A walk through one minibinder's changes against a VapC toxin

The target is a type II toxin-antitoxin system VapC family toxin from Rhizobium, and the sequence shown may be one domain of it. VapC toxins are typically ribonucleases held in check by a partner antitoxin.

Target sequence: MHGVRRIYLDTNVFIAAFERKDVLGRQLGELFTIRPNAEPRVFVTSELTLSELLVIPYRNSDEQLADAYEDLIATNEWLQVTAVTRFVLTRAAWLRSFKLSVKLPDAIHISAALEANCTHILTADLGLADLNLPPDRFLTILRPDEQTLTDLLESLAR

The site combined two helical stretches, Ala17 to Glu19 and Gly25 to Thr33, with a third helix from Gln64 to Leu72 and the loops around them. Phe18, Phe32, Leu65, Leu72 and Trp78 gave it greasy and aromatic surface. Around these stood acids (Glu19, Asp62, Asp67, Asp71, Glu77) and bases (Arg20, Lys21, Arg26, Arg35).

The binder was a minibinder of 68 residues, and its first two helices made the contacts. Helix 1 ran past the target's third helix and Trp78, while helix 2 lay along the stretch from Ala17 to Thr33.

Starting design: MSSSNRSKLMKFLQFILQELYAFGKNGSPDDYREAREAFLEAFDAYSDDKSAEEAIRRIKEILRRFRR

Predicted structure:
């Protein structure tokens, strides 16, 4: 696994790491803490992630969980949260124009990752179909599974 | 773990991630390693409230040592 410098995290990664415990929880914790001195920060998401996380707590009137998600999805020392700008949205539409089976939220996540200069996106729910990225842009799609996280941790531990 | 306790733990872990990055930039490697291990224990203990409480207590003690 080569060239890991900036990793975009989708909504399901935050759920797996902070809400629902499974075998990946510790590996995600290790991932978040392995490069505290990296410049720029390794981990990126966007305001779309907050919007997706808030649906269930709003539906359930769970103010404590909603507040916890608002605290979690904020730009700070370990995480950069980027805006979903008009340009991010128009690029997302452009990406979908080549493959309509890609859902709009997924295209927005990919577009936001590209705008933030991410090298990788860590996601459980994106289709694995080849997207028509801009010619000078590369974005490696990683699924959050035990082997992938092991390889990622080994790559970053160097 | 109850929903209320999980939300409180989530907020605390988020805060500790921010503090860990400060330790990584400005603290000793030994202090970072100790704080990181306590954080990972809390992360791992979501299904067991007692283990999470112990890990949180250790993290708070470590942070107290570095207050000025």

All structures here are computed, and each reported effect rests on how a structure prediction model scored the interface, not on a measurement. Each design altered the current lead, at first the starting design, and replaced it only if it was predicted to bind better.

The first design carried L17Y. Leu17, in helix 1 of the binder, lay against the target's Phe32 and Trp78. The design was predicted to bind far worse than the current lead. The model could not settle on a placement for it, so Tyr17 had no contacts to read. A likely reason is size: tyrosine is bulkier than leucine and also brings a polar hydroxyl to a greasy spot.

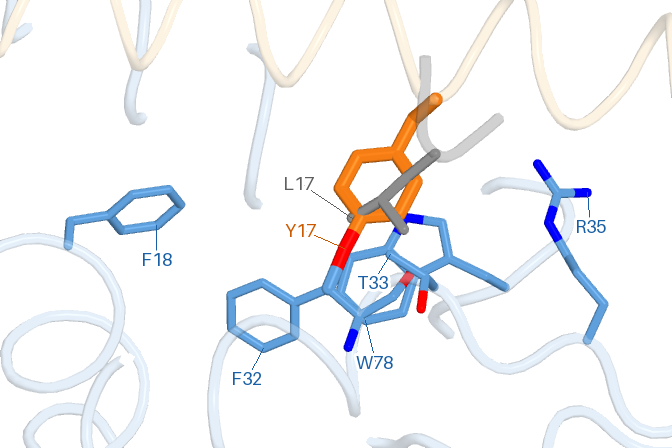
L17Y in close-up, with the old side chain in gray, the new one in orange and the target's Phe18, Phe32, Thr33, Arg35 and Trp78 in blue. Here and below, any dashes link polar atoms that lie close in one sampled model; the text follows the consensus of the predictions, so the two can differ.

The next design combined Y21H/F39I/L40Q. Tyr21, in helix 1, hydrogen-bonded to the backbone of the target's Phe32 and lay against Phe32, Pro36, Glu77 and Trp78. In helix 2, Phe39 touched Thr33, and Leu40 covered Arg26, Gly29 and Glu30. In silico the design underperformed the current lead by a large margin. Again no trustworthy placement emerged. Together the changes cut back aromatic and greasy surface, which may have hurt, but nothing here separates the three.

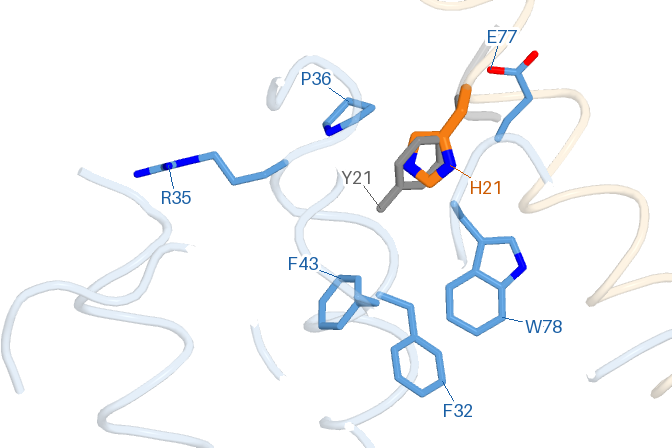
Y21H, with the variant laid onto the earlier design's pose, near the target's Phe32, Arg35, Pro36, Phe43, Glu77 and Trp78.

Q18N shortened a side chain in helix 1. Gln18 had rested on the target's Asn76. The design was predicted to bind about as well as the current lead, which therefore stayed. Asn18 still met Asn76 and also reached Glu77, with a hydrogen bond to that residue's backbone. Both side chains are polar amides, which probably explains why so little changed.

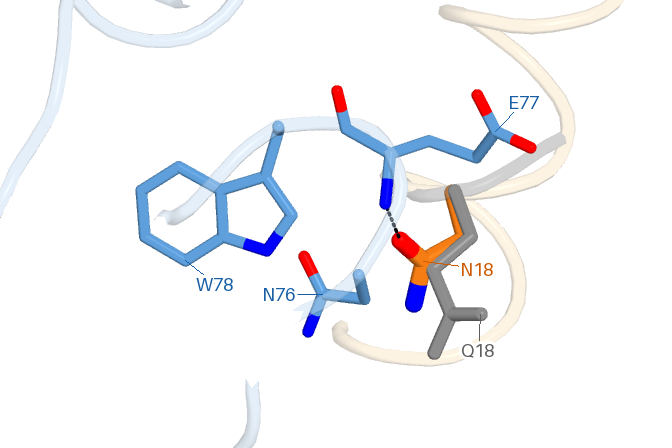
Q18N in close-up, with the target's Asn76, Glu77 and Trp78.

Q14S/F43H touched both helices. Gln14 hydrogen-bonded to the backbone of the target's Asp71 and to Trp78, and sat against Leu72. Phe43, in helix 2, nestled among Ala17, Phe18, Gly25 and Gly29. Predicted binding was about level with the current lead, so nothing was carried forward. Ser14 kept only Leu72. His43 hydrogen-bonded to the backbone of Ala17 but kept only Gly29 of its old neighbors. Elsewhere, the binder's Arg36 lost its hydrogen bonds to the backbones of Glu30 and Thr33. Gains and losses may have cancelled out, though the pair cannot show which change did what.

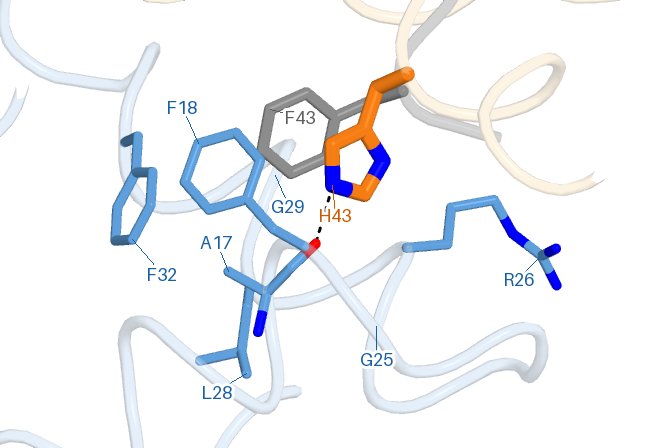
F43H in close-up, with the target's Ala17, Phe18, Gly25, Arg26, Leu28, Gly29 and Phe32.

Y21Q returned to position 21, this time alone. Tyr21 still had its hydrogen bond to the backbone of the target's Phe32 and its contacts with Phe32, Pro36, Glu77 and Trp78. This was a far poorer predicted binder than the current lead. The model offered no reliable pose, so the contacts of Gln21 are unknown. One plausible reason is that glutamine put a polar, non-aromatic group among largely greasy neighbors.

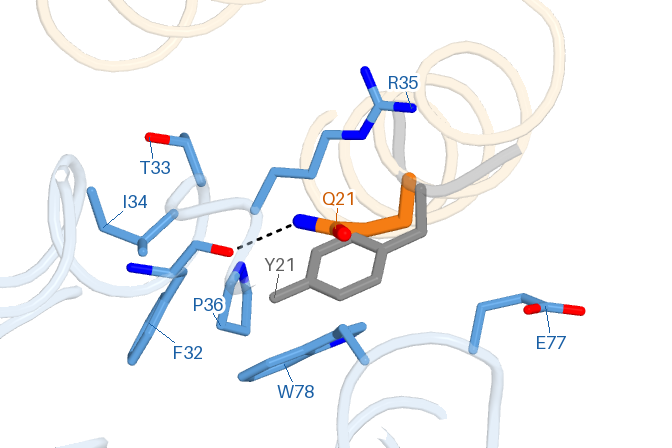
Y21Q in close-up, with the target's Phe32, Thr33, Ile34, Arg35, Pro36, Glu77 and Trp78.

L13M exchanged one greasy side chain for another in helix 1. Leu13 only grazed the target's Phe18. The design and the current lead were predicted to bind about equally well, and the lead stayed. Met13 grazed Phe18 just as lightly. With similar polarity and so little contact at stake, a small effect is unsurprising.

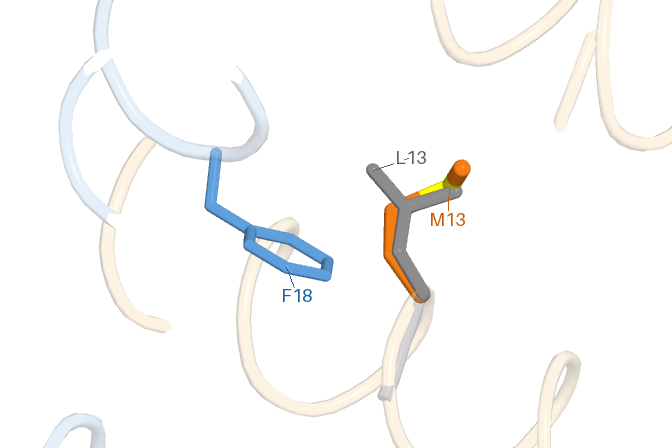
L13M in close-up, beside the target's Phe18.

L20R placed a positive charge in helix 1, where Leu20 made slight contact with the target's Thr33. The design was predicted to bind worse than the current lead. Arg20 lay against Pro36 instead. Farther up the helix, Ser4 lost its hydrogen bond to Gln64, and Ser7 lost its own to the backbone of Leu65. A charged side chain in place of a greasy one was probably costly here, since no acid answered it.

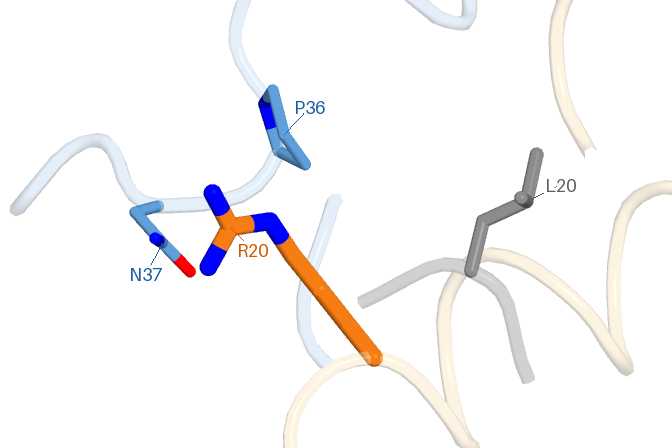
L20R, with the old binder laid onto the new pose, near the target's Pro36 and Asn37.

M10L/Y21A/S47R came next as a set. Met10, in helix 1, touched the target's Phe18, Glu19, Leu65, Ala68 and Tyr69. Tyr21 had the contacts already described, and Ser47, in helix 2, met only Lys21. The design outperformed the current lead in silico and became the new one. Leu10 kept Phe18, Ala68 and Tyr69, while Ala21 kept Glu77 and Trp78. Arg47 hydrogen-bonded to the backbone of Ala17 and covered Ala17, Phe18 and Gly25. The longer reach of arginine may have helped, but the three changes were never separated. Alanine at position 21 is small but not polar, unlike the histidine and glutamine tried earlier.

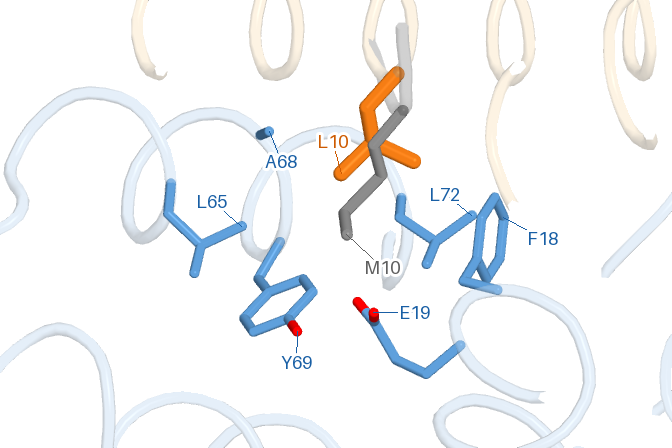
M10L in close-up, with the target's Phe18, Glu19, Leu65, Ala68, Tyr69 and Leu72.

R6Y altered the upper part of helix 1. In the current lead, Arg6 formed a salt bridge with the target's Glu19. The change was predicted to weaken binding greatly. Tyr6 spread over Phe18, Glu19 and Leu65, and Ser3 regained a hydrogen bond to Asp62, yet neither made up the difference. The likeliest reason is the lost positive charge opposite Glu19.

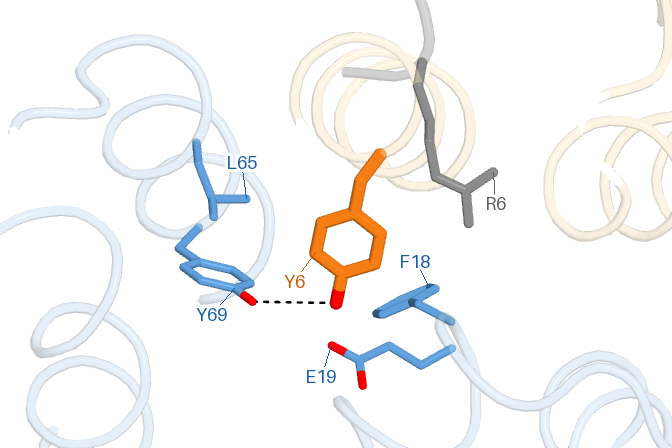
R6Y, with the old binder laid onto the new pose, near the target's Phe18, Glu19, Leu65 and Tyr69.

D44Y replaced an acid in helix 2 with an aromatic residue. Asp44 had only brushed the target's Arg26. The design fell far short of the current lead in predicted binding. Tyr44 did find contacts, resting on Arg26 and hydrogen-bonding to the backbones of Gly25 and Arg26. At the same time, however, the binder's Lys11 lost its salt bridges with Asp67 and Asp71, which may account for much of the drop.

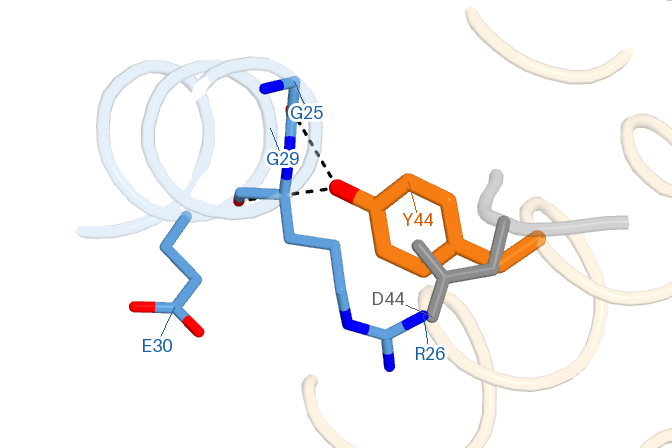
D44Y in close-up, with the target's Gly25, Arg26, Gly29 and Glu30.

F43H was now tried by itself. In the current lead, Phe43 lay against the target's Ala17, Phe18 and Gly29. The design was predicted to bind better, and it took over as the current lead. His43 hydrogen-bonded to the backbone of Ala17 and, unlike in its earlier outing with Q14S, stayed against Phe18 as well as Gly29. Arg47 gave up its own hydrogen bond to the backbone of Ala17 and moved against Arg20. Histidine is both aromatic and polar, which probably suited a place offering a ring and an exposed backbone group.

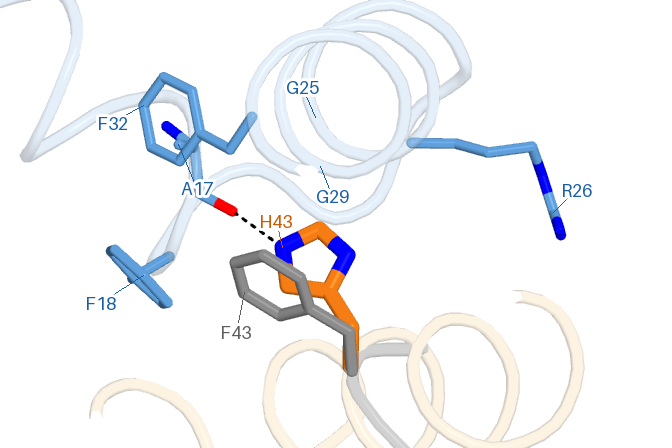
F43H in close-up, with the target's Ala17, Phe18, Gly25, Arg26, Gly29 and Phe32.

S4N/R6M/L40F altered three contact positions. Ser4 hydrogen-bonded to the target's Gln64, Arg6 held its salt bridge with Glu19, and Leu40 leaned on Glu30. The design was a far poorer predicted binder than the current lead. The model produced no placement worth reading. Methionine cannot replace the charge of Arg6, which may be part of the reason, but the shares of the three changes stay unknown.

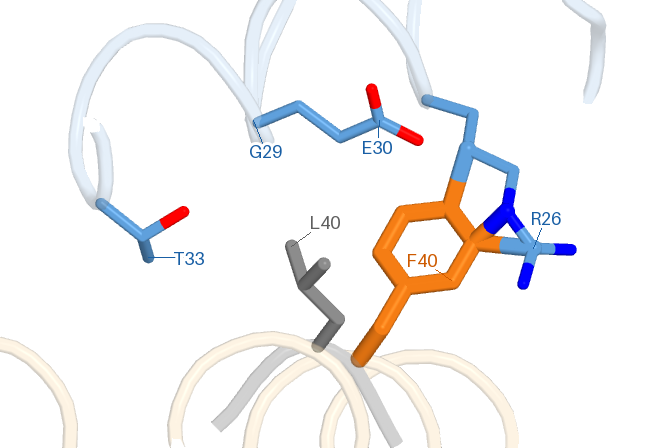
L40F in close-up, with the target's Arg26, Gly29, Glu30 and Thr33.

R6Y/A22L paired an earlier change with a new one. Arg6 again bridged to the target's Glu19, and Ala22, also in helix 1, touched Glu77. The pair was predicted to bind far worse than the current lead. Tyr6 covered Phe18, Glu19 and Leu65, and Leu22 still touched Glu77. Losing the charge opposite Glu19 is again the likely reason, since R6Y alone had done similar damage to an earlier lead. What A22L contributed cannot be told.

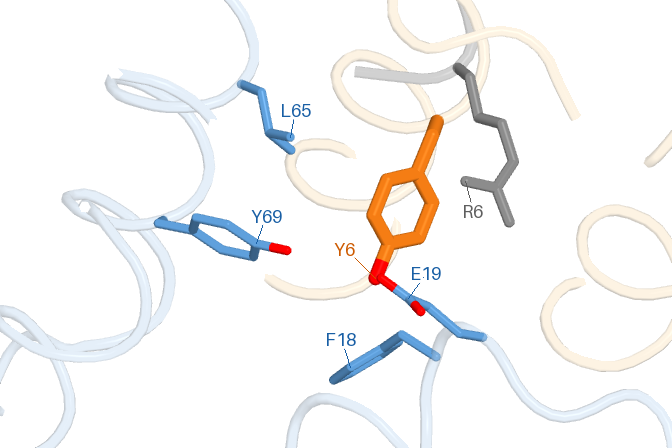
R6Y in close-up, with the target's Phe18, Glu19, Leu65 and Tyr69.

H43Y/R47I altered two neighbors in helix 2. His43 hydrogen-bonded to the backbone of the target's Ala17 and touched Phe18 and Gly29. Arg47 hydrogen-bonded to the backbone of Arg20 and lay across Phe18, Arg20, Gly25 and Arg26. Together the changes were predicted to weaken binding by a large amount. Tyr43 hydrogen-bonded to the backbones of Ala17 and Gly25 but left Phe18, and Ile47 met only Lys21. Isoleucine is shorter than arginine and its side chain cannot hydrogen-bond, a possible cause, though the two changes were not tested apart.

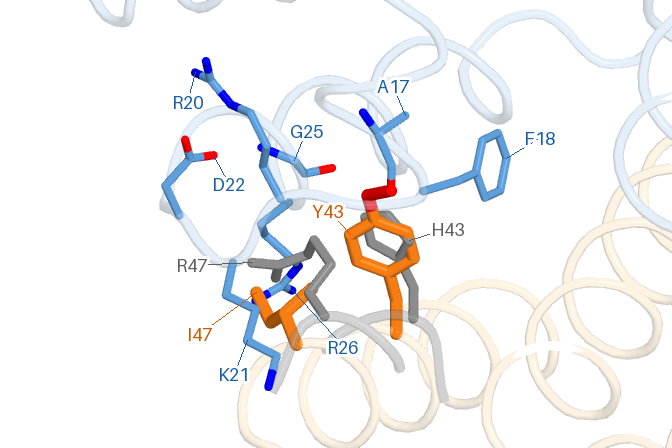
R47I and H43Y in close-up, with the target's Ala17, Phe18, Arg20, Lys21, Asp22, Gly25 and Arg26.

S3K/Q14S sat in helix 1. Ser3 was only just within reach of the target's Asp62, and Gln14 rested on Asp71 and Leu72. This design was a better predicted binder than the current lead and replaced it. Lys3 came no closer to Asp62 than serine had, and Ser14 kept only Leu72. The contacts therefore explain little. Attraction between the positive Lys3 and the negative Asp62 is one possibility, but the gain belongs to the pair.

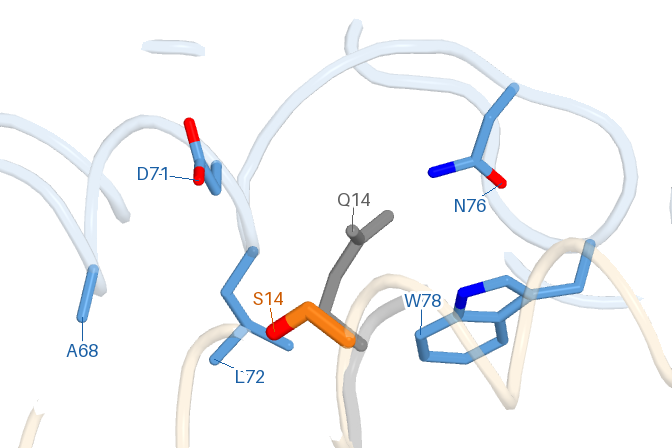
Q14S in close-up, with the target's Ala68, Asp71, Leu72, Asn76 and Trp78.

R6D reversed the charge at position 6, where Arg6 still formed its salt bridge with the target's Glu19. The design was predicted to bind worse than the current lead. Asp6 held no lasting contact with the target. The binder's Asp49 gained a salt bridge with Lys21, but Ser4 lost its hydrogen bond to Gln64. Two negative charges repel, so an aspartate facing Glu19 was probably unfavorable.

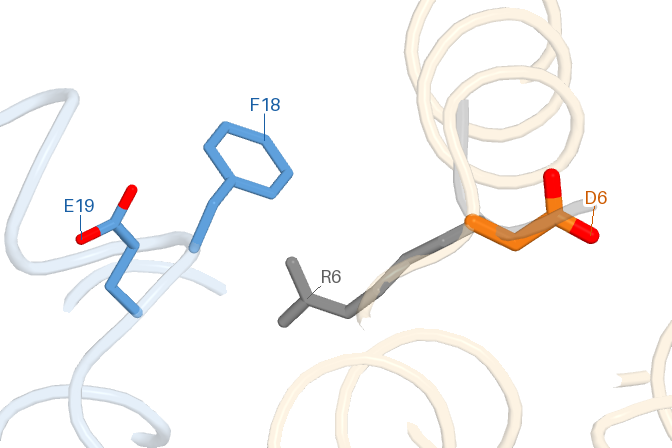
R6D in close-up, with the target's Phe18 and Glu19.

Y46F removed a hydroxyl from helix 2. Tyr46 had hydrogen-bonded to the backbone of the target's Phe18 in the starting design, but in the current lead it only lay against that residue. Predicted binding was about the same, and the lead stayed. Phe46 kept the contact with Phe18. The ring was probably what mattered by then, not the hydroxyl.

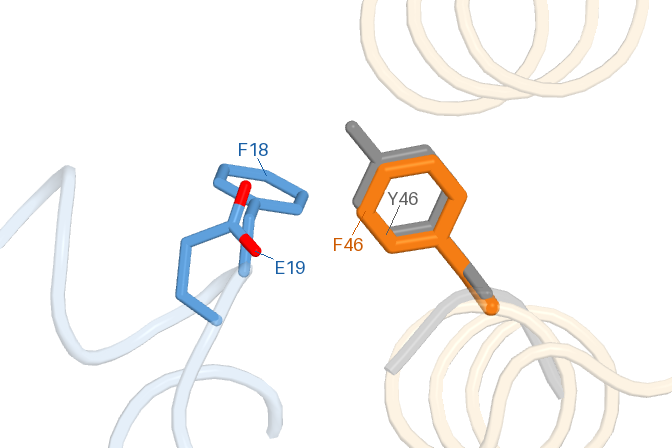
Y46F in close-up, with the target's Phe18 and Glu19.

Q18N/L20R joined two changes seen before. Gln18 rested on the target's Asn76, and Leu20 on Thr33. The design underperformed the current lead in silico by a wide margin. Asn18 made only faint contact with Glu77, while Arg20 formed a salt bridge with that same residue. Even a matched charge did not rescue the design. Swapping greasy Leu20 for a charged residue is the likelier cause, as Q18N alone had made little difference to the starting design.

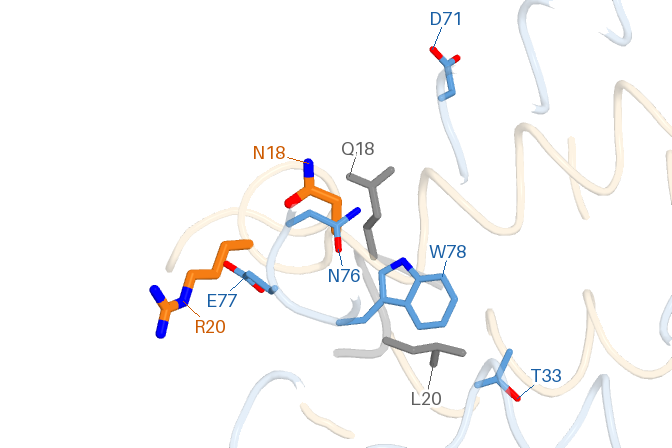
Q18N and L20R in close-up, with the target's Thr33, Asp71, Asn76, Glu77 and Trp78.

L20R/Y46F brought arginine to position 20 once more. Leu20 touched the target's Thr33, and Tyr46 touched Phe18. The design was predicted to bind far worse than the current lead. Arg20 now lay against Trp78, and Phe46 kept Phe18. Since Y46F alone had been nearly neutral in this same lead, the loss of the greasy side chain at position 20 is the likelier reason.

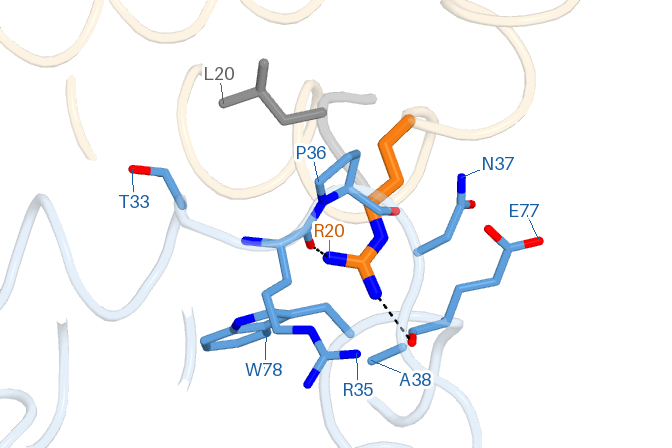
L20R in close-up, with the target's Thr33, Arg35, Pro36, Asn37, Ala38, Glu77 and Trp78.

The best design overall was therefore the lead set by S3K/Q14S. Relative to the start it carried S3K/M10L/Q14S/Y21A/F43H/S47R, and it was predicted to bind far better.

Best design: MSKSNRSKLLKFLSFILQELAAFGKNGSPDDYREAREAFLEAHDAYRDDKSAEEAIRRIKEILRRFRR

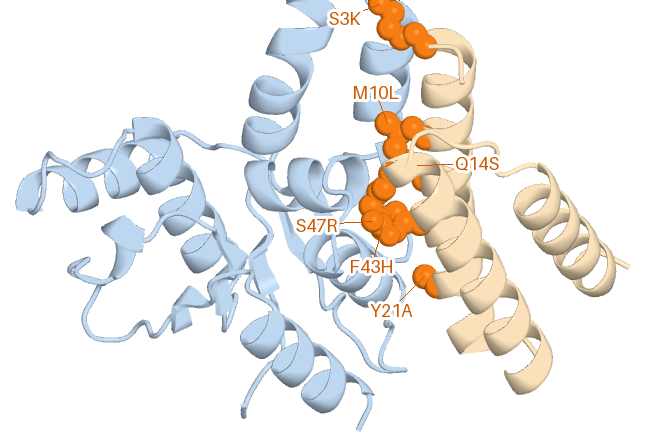
The whole complex, with the target in pale blue, the binder in pale orange and the side chains that differ from the start as orange spheres.

What did this target want from a binder, as far as the predictions can say? In helix 1, they favored a positive charge at position 6, facing Glu19: tyrosine and aspartate both did worse there, and methionine failed as part of a group. They favored leucine at position 17, against Phe32, Thr33 and Trp78, over the one alternative tried, tyrosine. Position 20, beside Thr33, favored a greasy side chain, and arginine lost every time, even with a salt bridge to Glu77. At position 21, glutamine did badly alone and histidine did badly in a group, while alanine arrived in a successful set, so a small nonpolar residue looks acceptable. Lys11, never changed, bridged to Asp67 and Asp71 and seems worth keeping.

In helix 2, position 43 favored histidine, which could hydrogen-bond to the backbone of Ala17 and still touch Phe18. That gain appeared in an improved lead, not when F43H was paired with Q14S at the start. Arginine at position 47 came with a successful set, and its loss came with a failed pair, so it is favored with some doubt. Its neighbors include Arg20 and Arg26, so reach and hydrogen bonding are likelier assets than its charge. Aspartate at position 44 was favored over tyrosine.

Some positions were forgiving: Q18N, L13M and Y46F each changed little alone. The credit for S3K, M10L and Q14S remains shared with their companions. Above all, the predictions favored avoiding a charge at position 20, the loss of the positive charge at position 6, and the assumption that a new contact must make up for an old one.